Biochemist: The target is a DUF1652 domain-containing protein from Pseudomonas: MLSHLELRHLFESAFLPTECKCTVSSDRTISIQLINPRTRKVEVSRSAVPISGLTSSRAIANLVAELKEELRIWPIAHQDLRHNRR

The starting binder is a nanobody, numbered sequentially along its chain: DVQLVESGGGLVQAGGSLGLSCAASGTISRVYVMGWYRQAPGKQREMVATSSRSGLTYYADSAKGRFTISRDNAKNTVYLQMNSLKPEDTAVYYCNYFGVYGRDDSRSYWGQGTQVTVSS

Backbone model:
Amino acid sequence: MLSHLELRHLFESAFLPTECKCTVSSDRTISIQLINPRTRKVEVSRSAVPISGLTSSRAIANLVAELKEELRIWPIAHQDLRHNRR
Amino acid sequence: DVQLVESGGGLVQAGGSLGLSCAASGTISRVYVMGWYRQAPGKQREMVATSSRSGLTYYADSAKGRFTISRDNAKNTVYLQMNSLKPEDTAVYYCNYFGVYGRDDSRSYWGQGTQVTVSS
Repeated sequence: MLSHLELRHLFESAFLPTECKCTVSSDRTISIQLINPRTRKVEVSRSAVPISGLTSSRAIANLVAELKEELRIWPIAHQDLRHNRR
Repeated sequence: DVQLVESGGGLVQAGGSLGLSCAASGTISRVYVMGWYRQAPGKQREMVATSSRSGLTYYADSAKGRFTISRDNAKNTVYLQMNSLKPEDTAVYYCNYFGVYGRDDSRSYWGQGTQVTVSS
């Protein structure tokens, strides 16, 4: 099993160049924020993720993939309607 | 496909409040953003507020401080609470669903629109 330090390092490296702020809470959950390095705005936020569900490489990879898709579409949803017509 | 059912809207006096709701059904994606747009006659459709499934929100400057977007993920429903309404808020309000269905497969769906009229 990954330590919480190892888990933080994994998430922090998985999203580069996007900054990942990972916080482990006393209730054994992790909160993940993906921060745009230019604007400093939070682009993706996920809270209260149970660490018990992050014990396999497949579970971790699935969460990373899901957060990357959220990161990709969030700014698109703010764009001009011309880009939303597809 | 995703179907969007909007409700709420109507006629209200300036300073009043209205709540809109939009329920999404059909092939709901794991990753999506829902939001509200509006269009007054002769003007381009503009974003009012958006919310990600994970809870991020974004507001147009005209909506900040007066409008609140919220959601119920169990029902795939988004709400827009509109307070301190002004005649300038008069428009057709549209719900939008923008979802990811695969790599390079993102789809946008729109509701039929609901009229909001704010009288002075």

All structures and binding effects here come from computation rather than measurement.

What does Y32P/Y58Q/S106V do to the nanobody?

Structural biologist: Tyr32 in CDR1 grazes target Ile73, Tyr58 in CDR2 lies against target Trp74 and His78, and Ser106 in CDR3 hydrogen-bonds to target Arg72. Predicted binding is improved, making this the best design so far. Gln58 keeps both neighbours and adds a hydrogen bond to His78, Pro32 makes no lasting contact, and Val106 only brushes the target. The new bond may help, but the whole pose shifts, so no single mutation can take the credit.

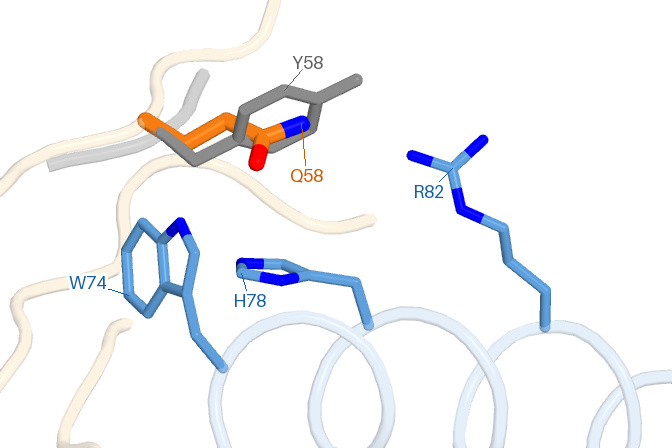
Y58Q beside target Trp74, His78 and Arg82, with the old side chain gray, the new one orange and target residues blue. Here and below, any dashes link polar atoms that lie close in one sampled model; the discussion ignores those that don't recur across predictions.

Biochemist: Building on that, what about V31D/S51I/L56Y?

Structural biologist: Val31 in CDR1 sits against target Glu66, Glu69 and Glu70. In CDR2, Ser51 skims target Trp74, while Leu56 lies between Trp74 and target residues Val42 to Ser45. The design ranks far lower, with no reliable placement on the target. An aspartate facing three glutamates plausibly suffers charge repulsion.

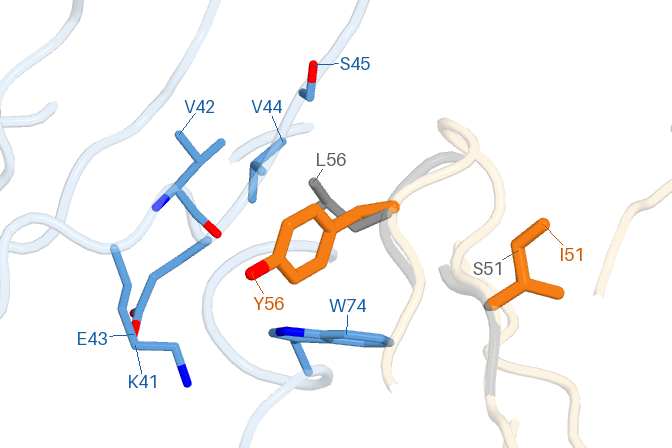
L56Y and S51I, overlaid on the earlier pose, near target Lys41 to Ser45 and Trp74.

Biochemist: And V31A/S52Y/T57D?

Structural biologist: Val31 meets those glutamates. In CDR2, Ser52 hydrogen-bonds to target Glu70 and rests on target Trp74, which Thr57 hardly reaches. Computed binding goes down sharply, and the binding mode becomes uncertain. Tyrosine also has a hydroxyl, but probably carries it too far out to replace the serine's.

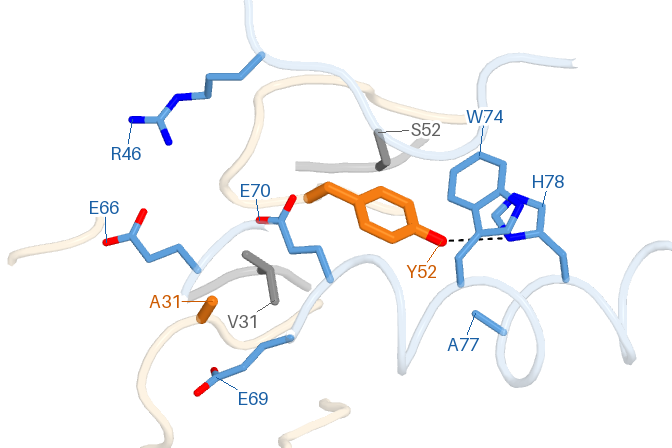
S52Y and V31A with target Glu66, Glu69, Glu70 and Trp74.

Biochemist: What happens with S52V/S54E?

Structural biologist: Alongside Ser52, Ser54 in CDR2 hydrogen-bonds to the target's Ser45 backbone, Arg46 and Glu70, linking a strand to a helix. This design is far inferior by the score and has no convincing pose. Valine lacks a hydroxyl, and glutamate would bring extra length and negative charge next to Glu70, so either could disrupt the network.

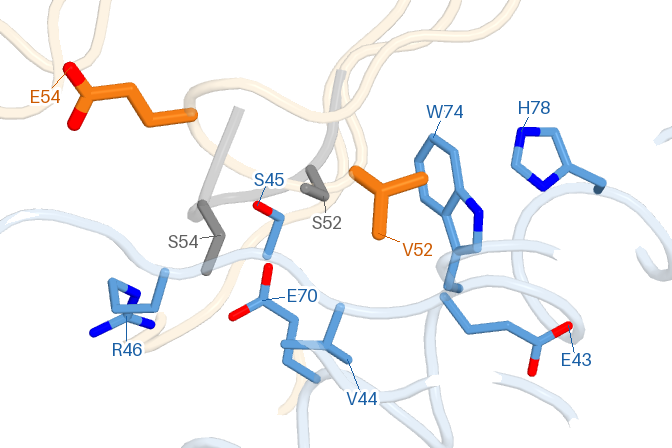
S54E and S52V, superimposed on the earlier pose, with target Ser45, Arg46, Glu70 and Trp74.

Biochemist: How does R30S/L56Y fare?

Structural biologist: Arg30 in CDR1 leans on target Glu66, and Leu56 lies between the target's strand and Trp74. Predicted binding is greatly reduced, without a trustworthy pose. Serine removes a positive charge near an acidic patch, and tyrosine's rigid ring may fit poorly where leucine sat.

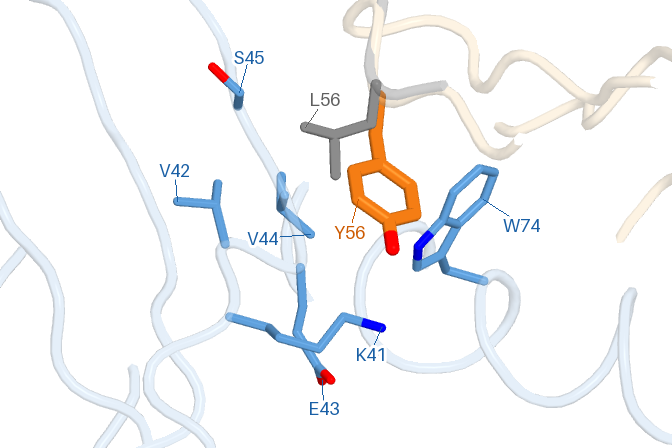
L56Y, placed on the earlier pose, beside target Lys41 to Ser45 and Trp74.

Biochemist: What about V33I/T50N/S52M?

Structural biologist: Val33 in CDR1 touches target Ile73, Trp74 and Ala77. Thr50 in CDR2 hydrogen-bonds to target His78, and Ser52 to target Glu70. The design ranks much lower and cannot be placed with confidence. All three replacements are larger, which may crowd the target helix, and methionine cannot donate serine's hydrogen bond.

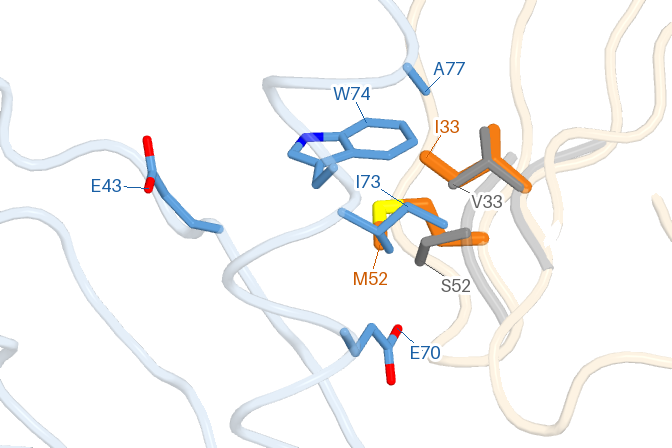
V33I and S52M, overlaid on the earlier pose, with target Glu70, Ile73, Trp74 and Ala77.

Biochemist: And S54Q/F98Q?

Structural biologist: Ser54 holds its hydrogen-bond network, while Phe98 in CDR3 covers target Ile73, Ile76, Ala77 and Asp80. Computed binding goes down steeply, leaving the pose unresolved. Glutamine is probably too long for the serine's site and too polar for the mostly hydrophobic patch under the ring.

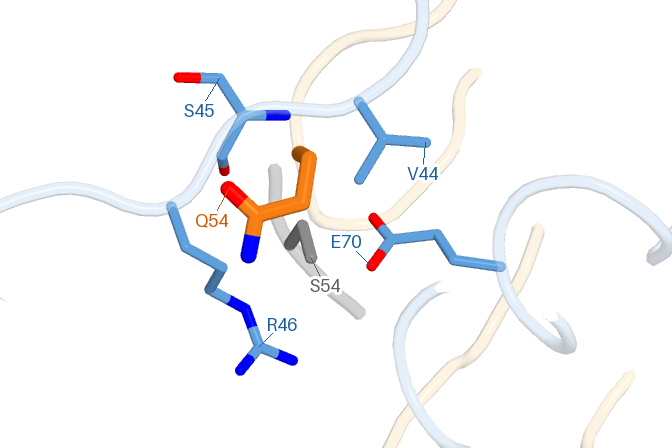
S54Q among target Val44, Ser45, Arg46 and Glu70.

Biochemist: What does R30Y/S51W do?

Structural biologist: Arg30 contacts target Glu66, and Ser51 has only a glancing contact with target Trp74. By the score the result is far inferior, with no dependable pose. Losing the charge may matter, or tryptophan may distort CDR2; the contacts cannot settle which.

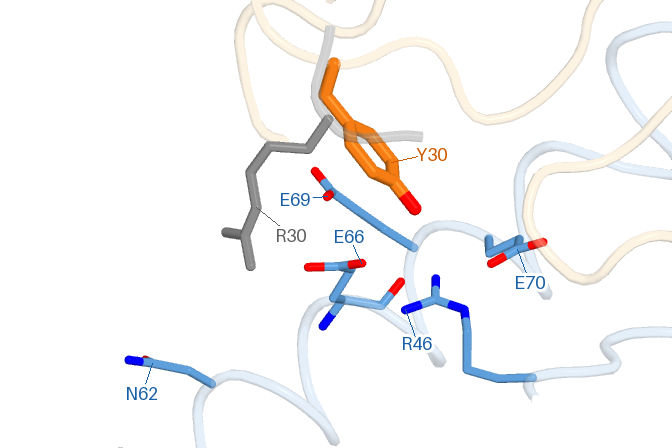
R30Y, set on the earlier pose, near target Asn62, Glu66, Glu69 and Glu70.

Biochemist: How about S29Y/P32Y/Q58K?

Structural biologist: Ser29 and Pro32 in CDR1 make no stable target contact. Gln58 touches target Trp74 and hydrogen-bonds to target His78. Predicted binding is reduced. Tyr29 stays clear of the target, and Lys58 keeps both neighbours but loses the hydrogen bond. Tyr32 now meets target Glu69, Glu70 and Ile73, and binder Arg53 forms a salt bridge with target Glu66, but binder Val31 loses all three glutamates. The new contacts apparently fail to make up for those lost.

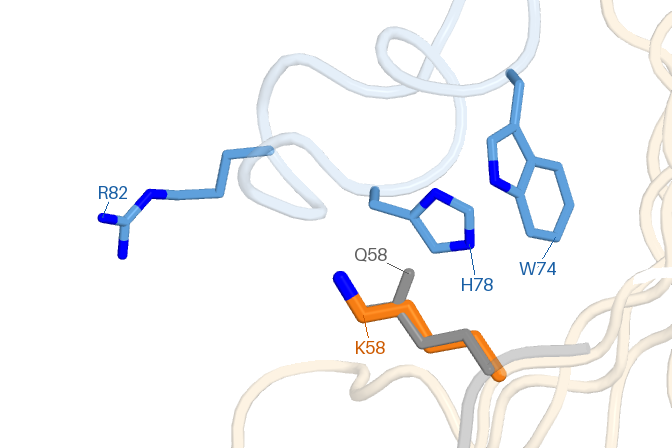
Q58K beside target Trp74, His78 and Arg82.

Biochemist: And S51R/F98P?

Structural biologist: Ser51 is at the fringe of target Trp74, and Phe98 covers the patch around target Ile73 and Ile76. This design ranks far lower, and its position on the target is unclear. Proline removes the aromatic ring and constrains the backbone, possibly reshaping CDR3, though the bulky arginine could also contribute.

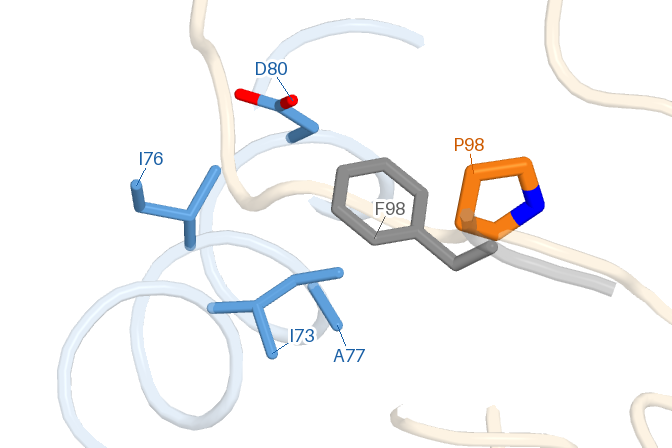
F98P, superimposed on the earlier pose, with target Ile73, Ile76, Ala77 and Asp80.

Biochemist: What comes of V31P/V33L/S52Q?

Structural biologist: Val31 faces the target's glutamates, Val33 its Ile73, Trp74 and Ala77, and Ser52 bonds to its Glu70. Computed binding goes down heavily, and no clear pose emerges. Proline could bend CDR1, while leucine and glutamine may need more room than the helix surface leaves.

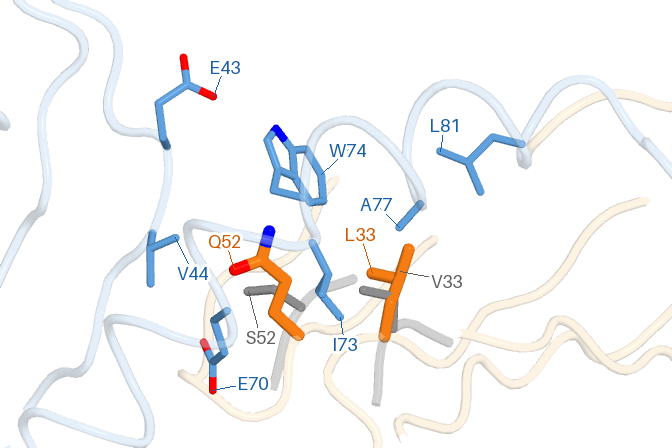
V33L and S52Q near target Glu70, Ile73, Trp74 and Ala77.

Biochemist: What about T50S/S52D/G102Q?

Structural biologist: Thr50 bonds to target His78 and Ser52 to target Glu70, while Gly102 in CDR3 just brushes target Arg72. Predicted binding is strongly reduced, with no well-defined pose. Serine retains threonine's hydroxyl, so the likelier problem is Asp52, which puts a negative charge where a donor served Glu70.

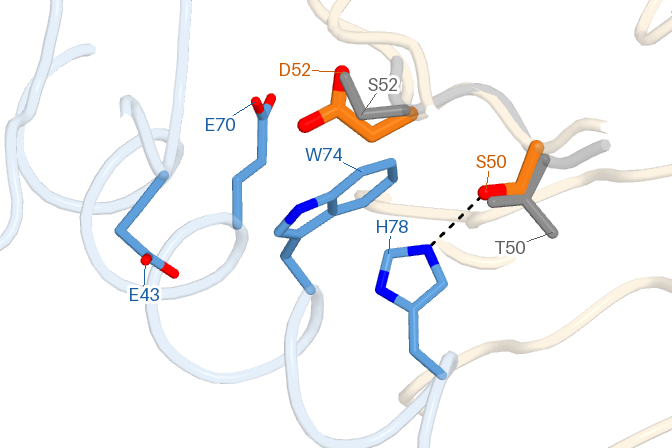
S52D and T50S with target Glu43, Glu70, Trp74 and His78.

Biochemist: And L56K/V100K?

Structural biologist: Leu56 touches target Val42 through Ser45 and Trp74, and Val100 in CDR3 touches target Glu69 and Ile73. The design ranks higher and becomes the best design so far. Lys56 forms a salt bridge with target Glu43 while still lying against Trp74. Lys100 stays by Glu69, though close to the like charge of target Arg72, and binder Gln58 loses its packing against target His78. Lysine plausibly suits position 56 by offering both a hydrocarbon stem and a charged tip, but neither mutation is seen alone.

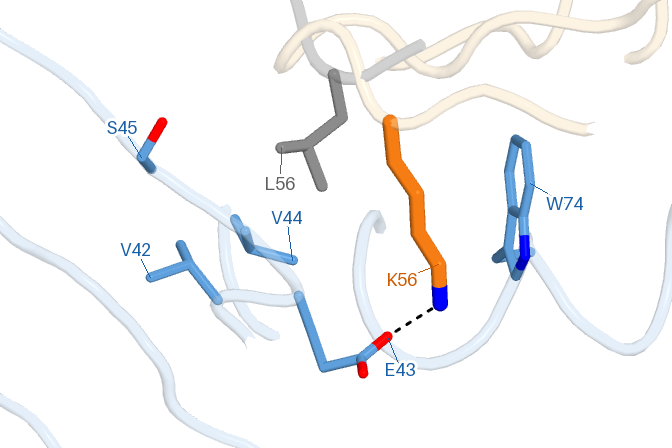
L56K beside target Val42, Glu43, Val44, Ser45 and Trp74.

Biochemist: With both lysines carried forward, what does R53N/S54D/F98D do?

Structural biologist: Arg53 in CDR2 lies against target Arg46 despite their like charges, Ser54 links the target's strand and helix, and Phe98 covers target Ile73, Ile76 and Ala77. It is far inferior by the score and lacks a credible pose. Any relief of repulsion is probably outweighed by placing one aspartate beside target Glu70 and another on a hydrophobic patch.

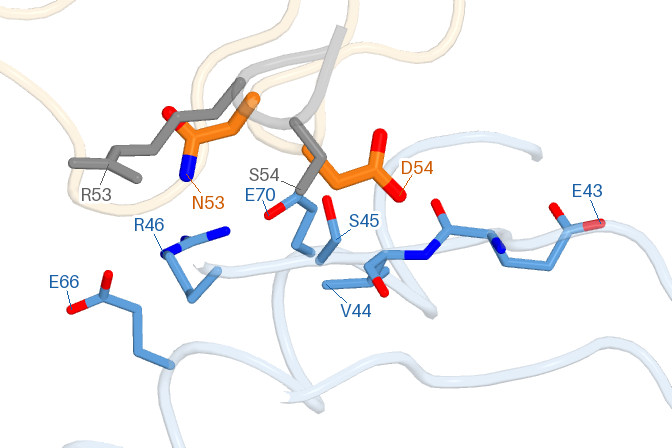
S54D and R53N, overlaid on the earlier pose, near target Ser45, Arg46, Glu66 and Glu70.

Biochemist: How does T50G/F98L/K100W fare?

Structural biologist: Thr50 bonds to target His78, Phe98 covers the hydrophobic patch, and Lys100 sits by target Glu69. Computed binding goes down a long way, and the placement is unreliable. Glycine cannot keep the side-chain bond, leucine covers less surface, and tryptophan trades charge for bulk. Any of these could be responsible.

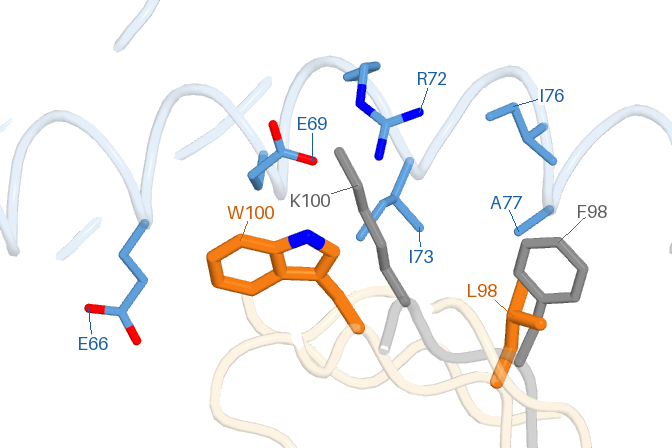
K100W and F98L with target Glu69, Arg72, Ile73, Ile76 and Ala77.

Biochemist: And S54Q/G99M?

Structural biologist: Ser54 bonds to target Ser45, Arg46 and Glu70, while Gly99 in CDR3 scarcely touches target Ile73. The design ranks much lower, with the pose in doubt. Gln54 has now accompanied two large losses with different partners, suggesting a poor fit, although replacing glycine may also strain CDR3.

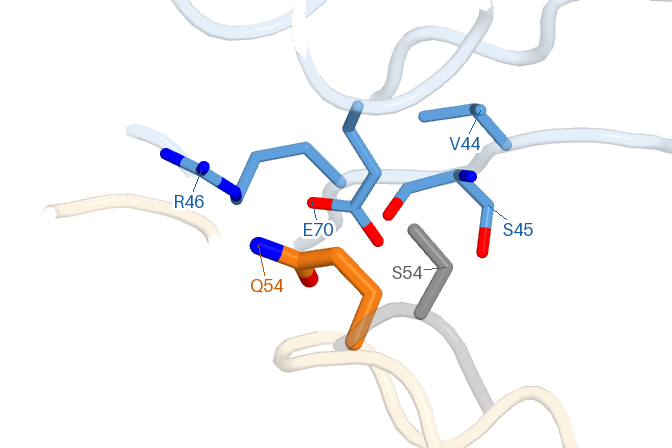
S54Q next to target Val44, Ser45, Arg46 and Glu70.

Biochemist: What happens with V31Y/S54H?

Structural biologist: Val31 touches target Glu66, Glu69 and Glu70, and Ser54 makes its strand and helix bonds. Predicted binding is greatly reduced. The pose shifts, and Tyr31 retains only Glu66 and Glu69. His54 still bonds to target Arg46, but no longer to the Ser45 backbone or Glu70. Binder Lys100 gains a salt bridge with Glu69, which seemingly cannot offset the broken network.

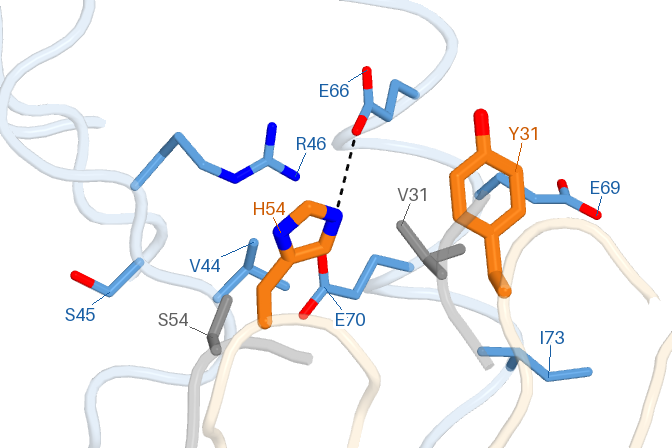
S54H and V31Y with target Ser45, Arg46, Glu66, Glu69 and Glu70.

Biochemist: What about S52L/S54T/T57Y?

Structural biologist: Both serines hydrogen-bond to target Glu70, Ser54 also bonds to the target strand, and Thr57 grazes target Trp74. The design is far inferior by the score. Leu52 touches Glu70 and Trp74, Thr54 merely rests against target Ser45, and Tyr57 remains peripheral. Every hydrogen bond from the two serines is gone, which likely explains the drop.

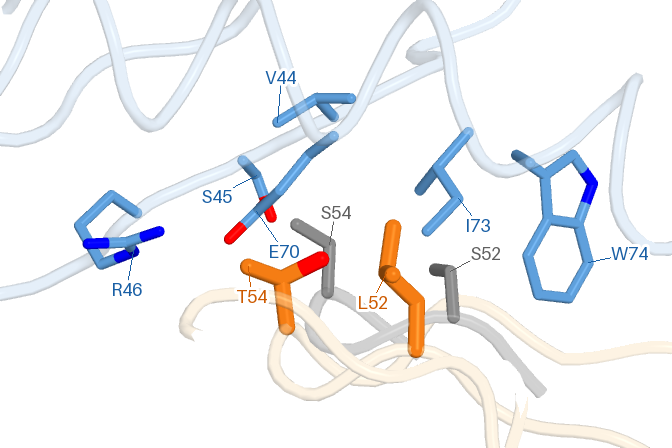
S54T and S52L near target Ser45, Arg46, Glu70 and Trp74.

Biochemist: And S54T/K100R?

Structural biologist: Ser54 bridges the target's strand and Glu70, while Lys100 lies by target Glu69 and Arg72. Computed binding goes down sharply. Arg100 forms a salt bridge with Glu69 but remains near the positive Arg72. Thr54 keeps the bonds to Glu70 and loses those to target Ser45 and Arg46. Even one added methyl group may prevent this residue from reaching both sides, though the arginine's share is unknown.

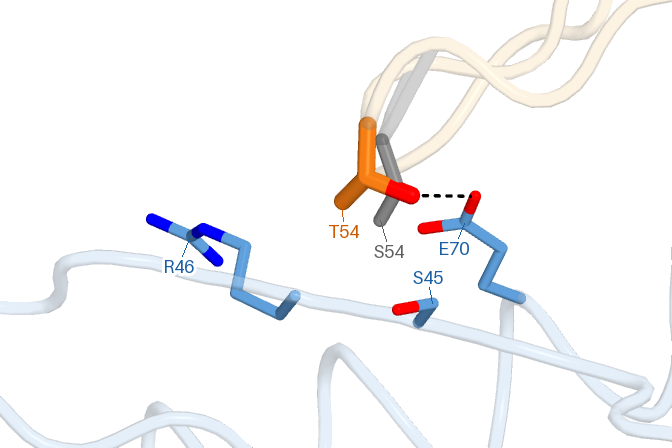
S54T with target Ser45, Arg46 and Glu70, the earlier binder overlaid on the new pose.

Biochemist: Which design is best overall?

Structural biologist: The one carrying Y32P/L56K/Y58Q/V100K/S106V. It ranks far higher than the start, with a moderately confident predicted interface: DVQLVESGGGLVQAGGSLGLSCAASGTISRVPVMGWYRQAPGKQREMVATSSRSGKTQYADSAKGRFTISRDNAKNTVYLQMNSLKPEDTAVYYCNYFGKYGRDDVRSYWGQGTQVTVSS

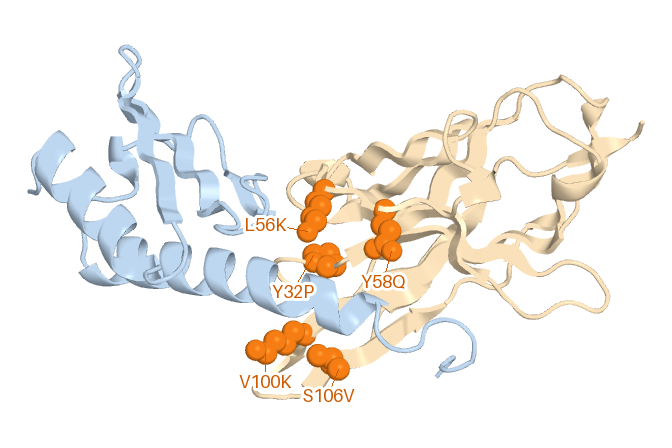
The final complex, with the target pale blue, the binder pale orange and side chains that differ from the start as orange spheres.

Biochemist: What does this target want from a binder?

Structural biologist: The predictions favor small hydrogen-bonding side chains where the target's strand meets its helix. Binder Ser52 bonds to target Glu70, and Ser54 ties Glu70 to target Ser45 and Arg46. Every design replacing either serine ranks far lower, although each carries other mutations too.

Along the helix, they favor compact Val33 against target Trp74 and Ala77, aromatic Phe98 over target Ile73, Ile76 and Ala77, and Thr50 bonding to target His78. Binder Gln58 and Lys56 both rest on Trp74, with the lysine also pairing with target Glu43. At the target's Glu66, Glu69 and Glu70 patch, they favor Val31, with binder Arg30 and Lys100 supplying positive charge.

They argue against acidic residues facing those glutamates, anything larger than serine at binder positions 52 and 54, tyrosine at 56, and losing the ring at 98, even when the design gains a salt bridge elsewhere.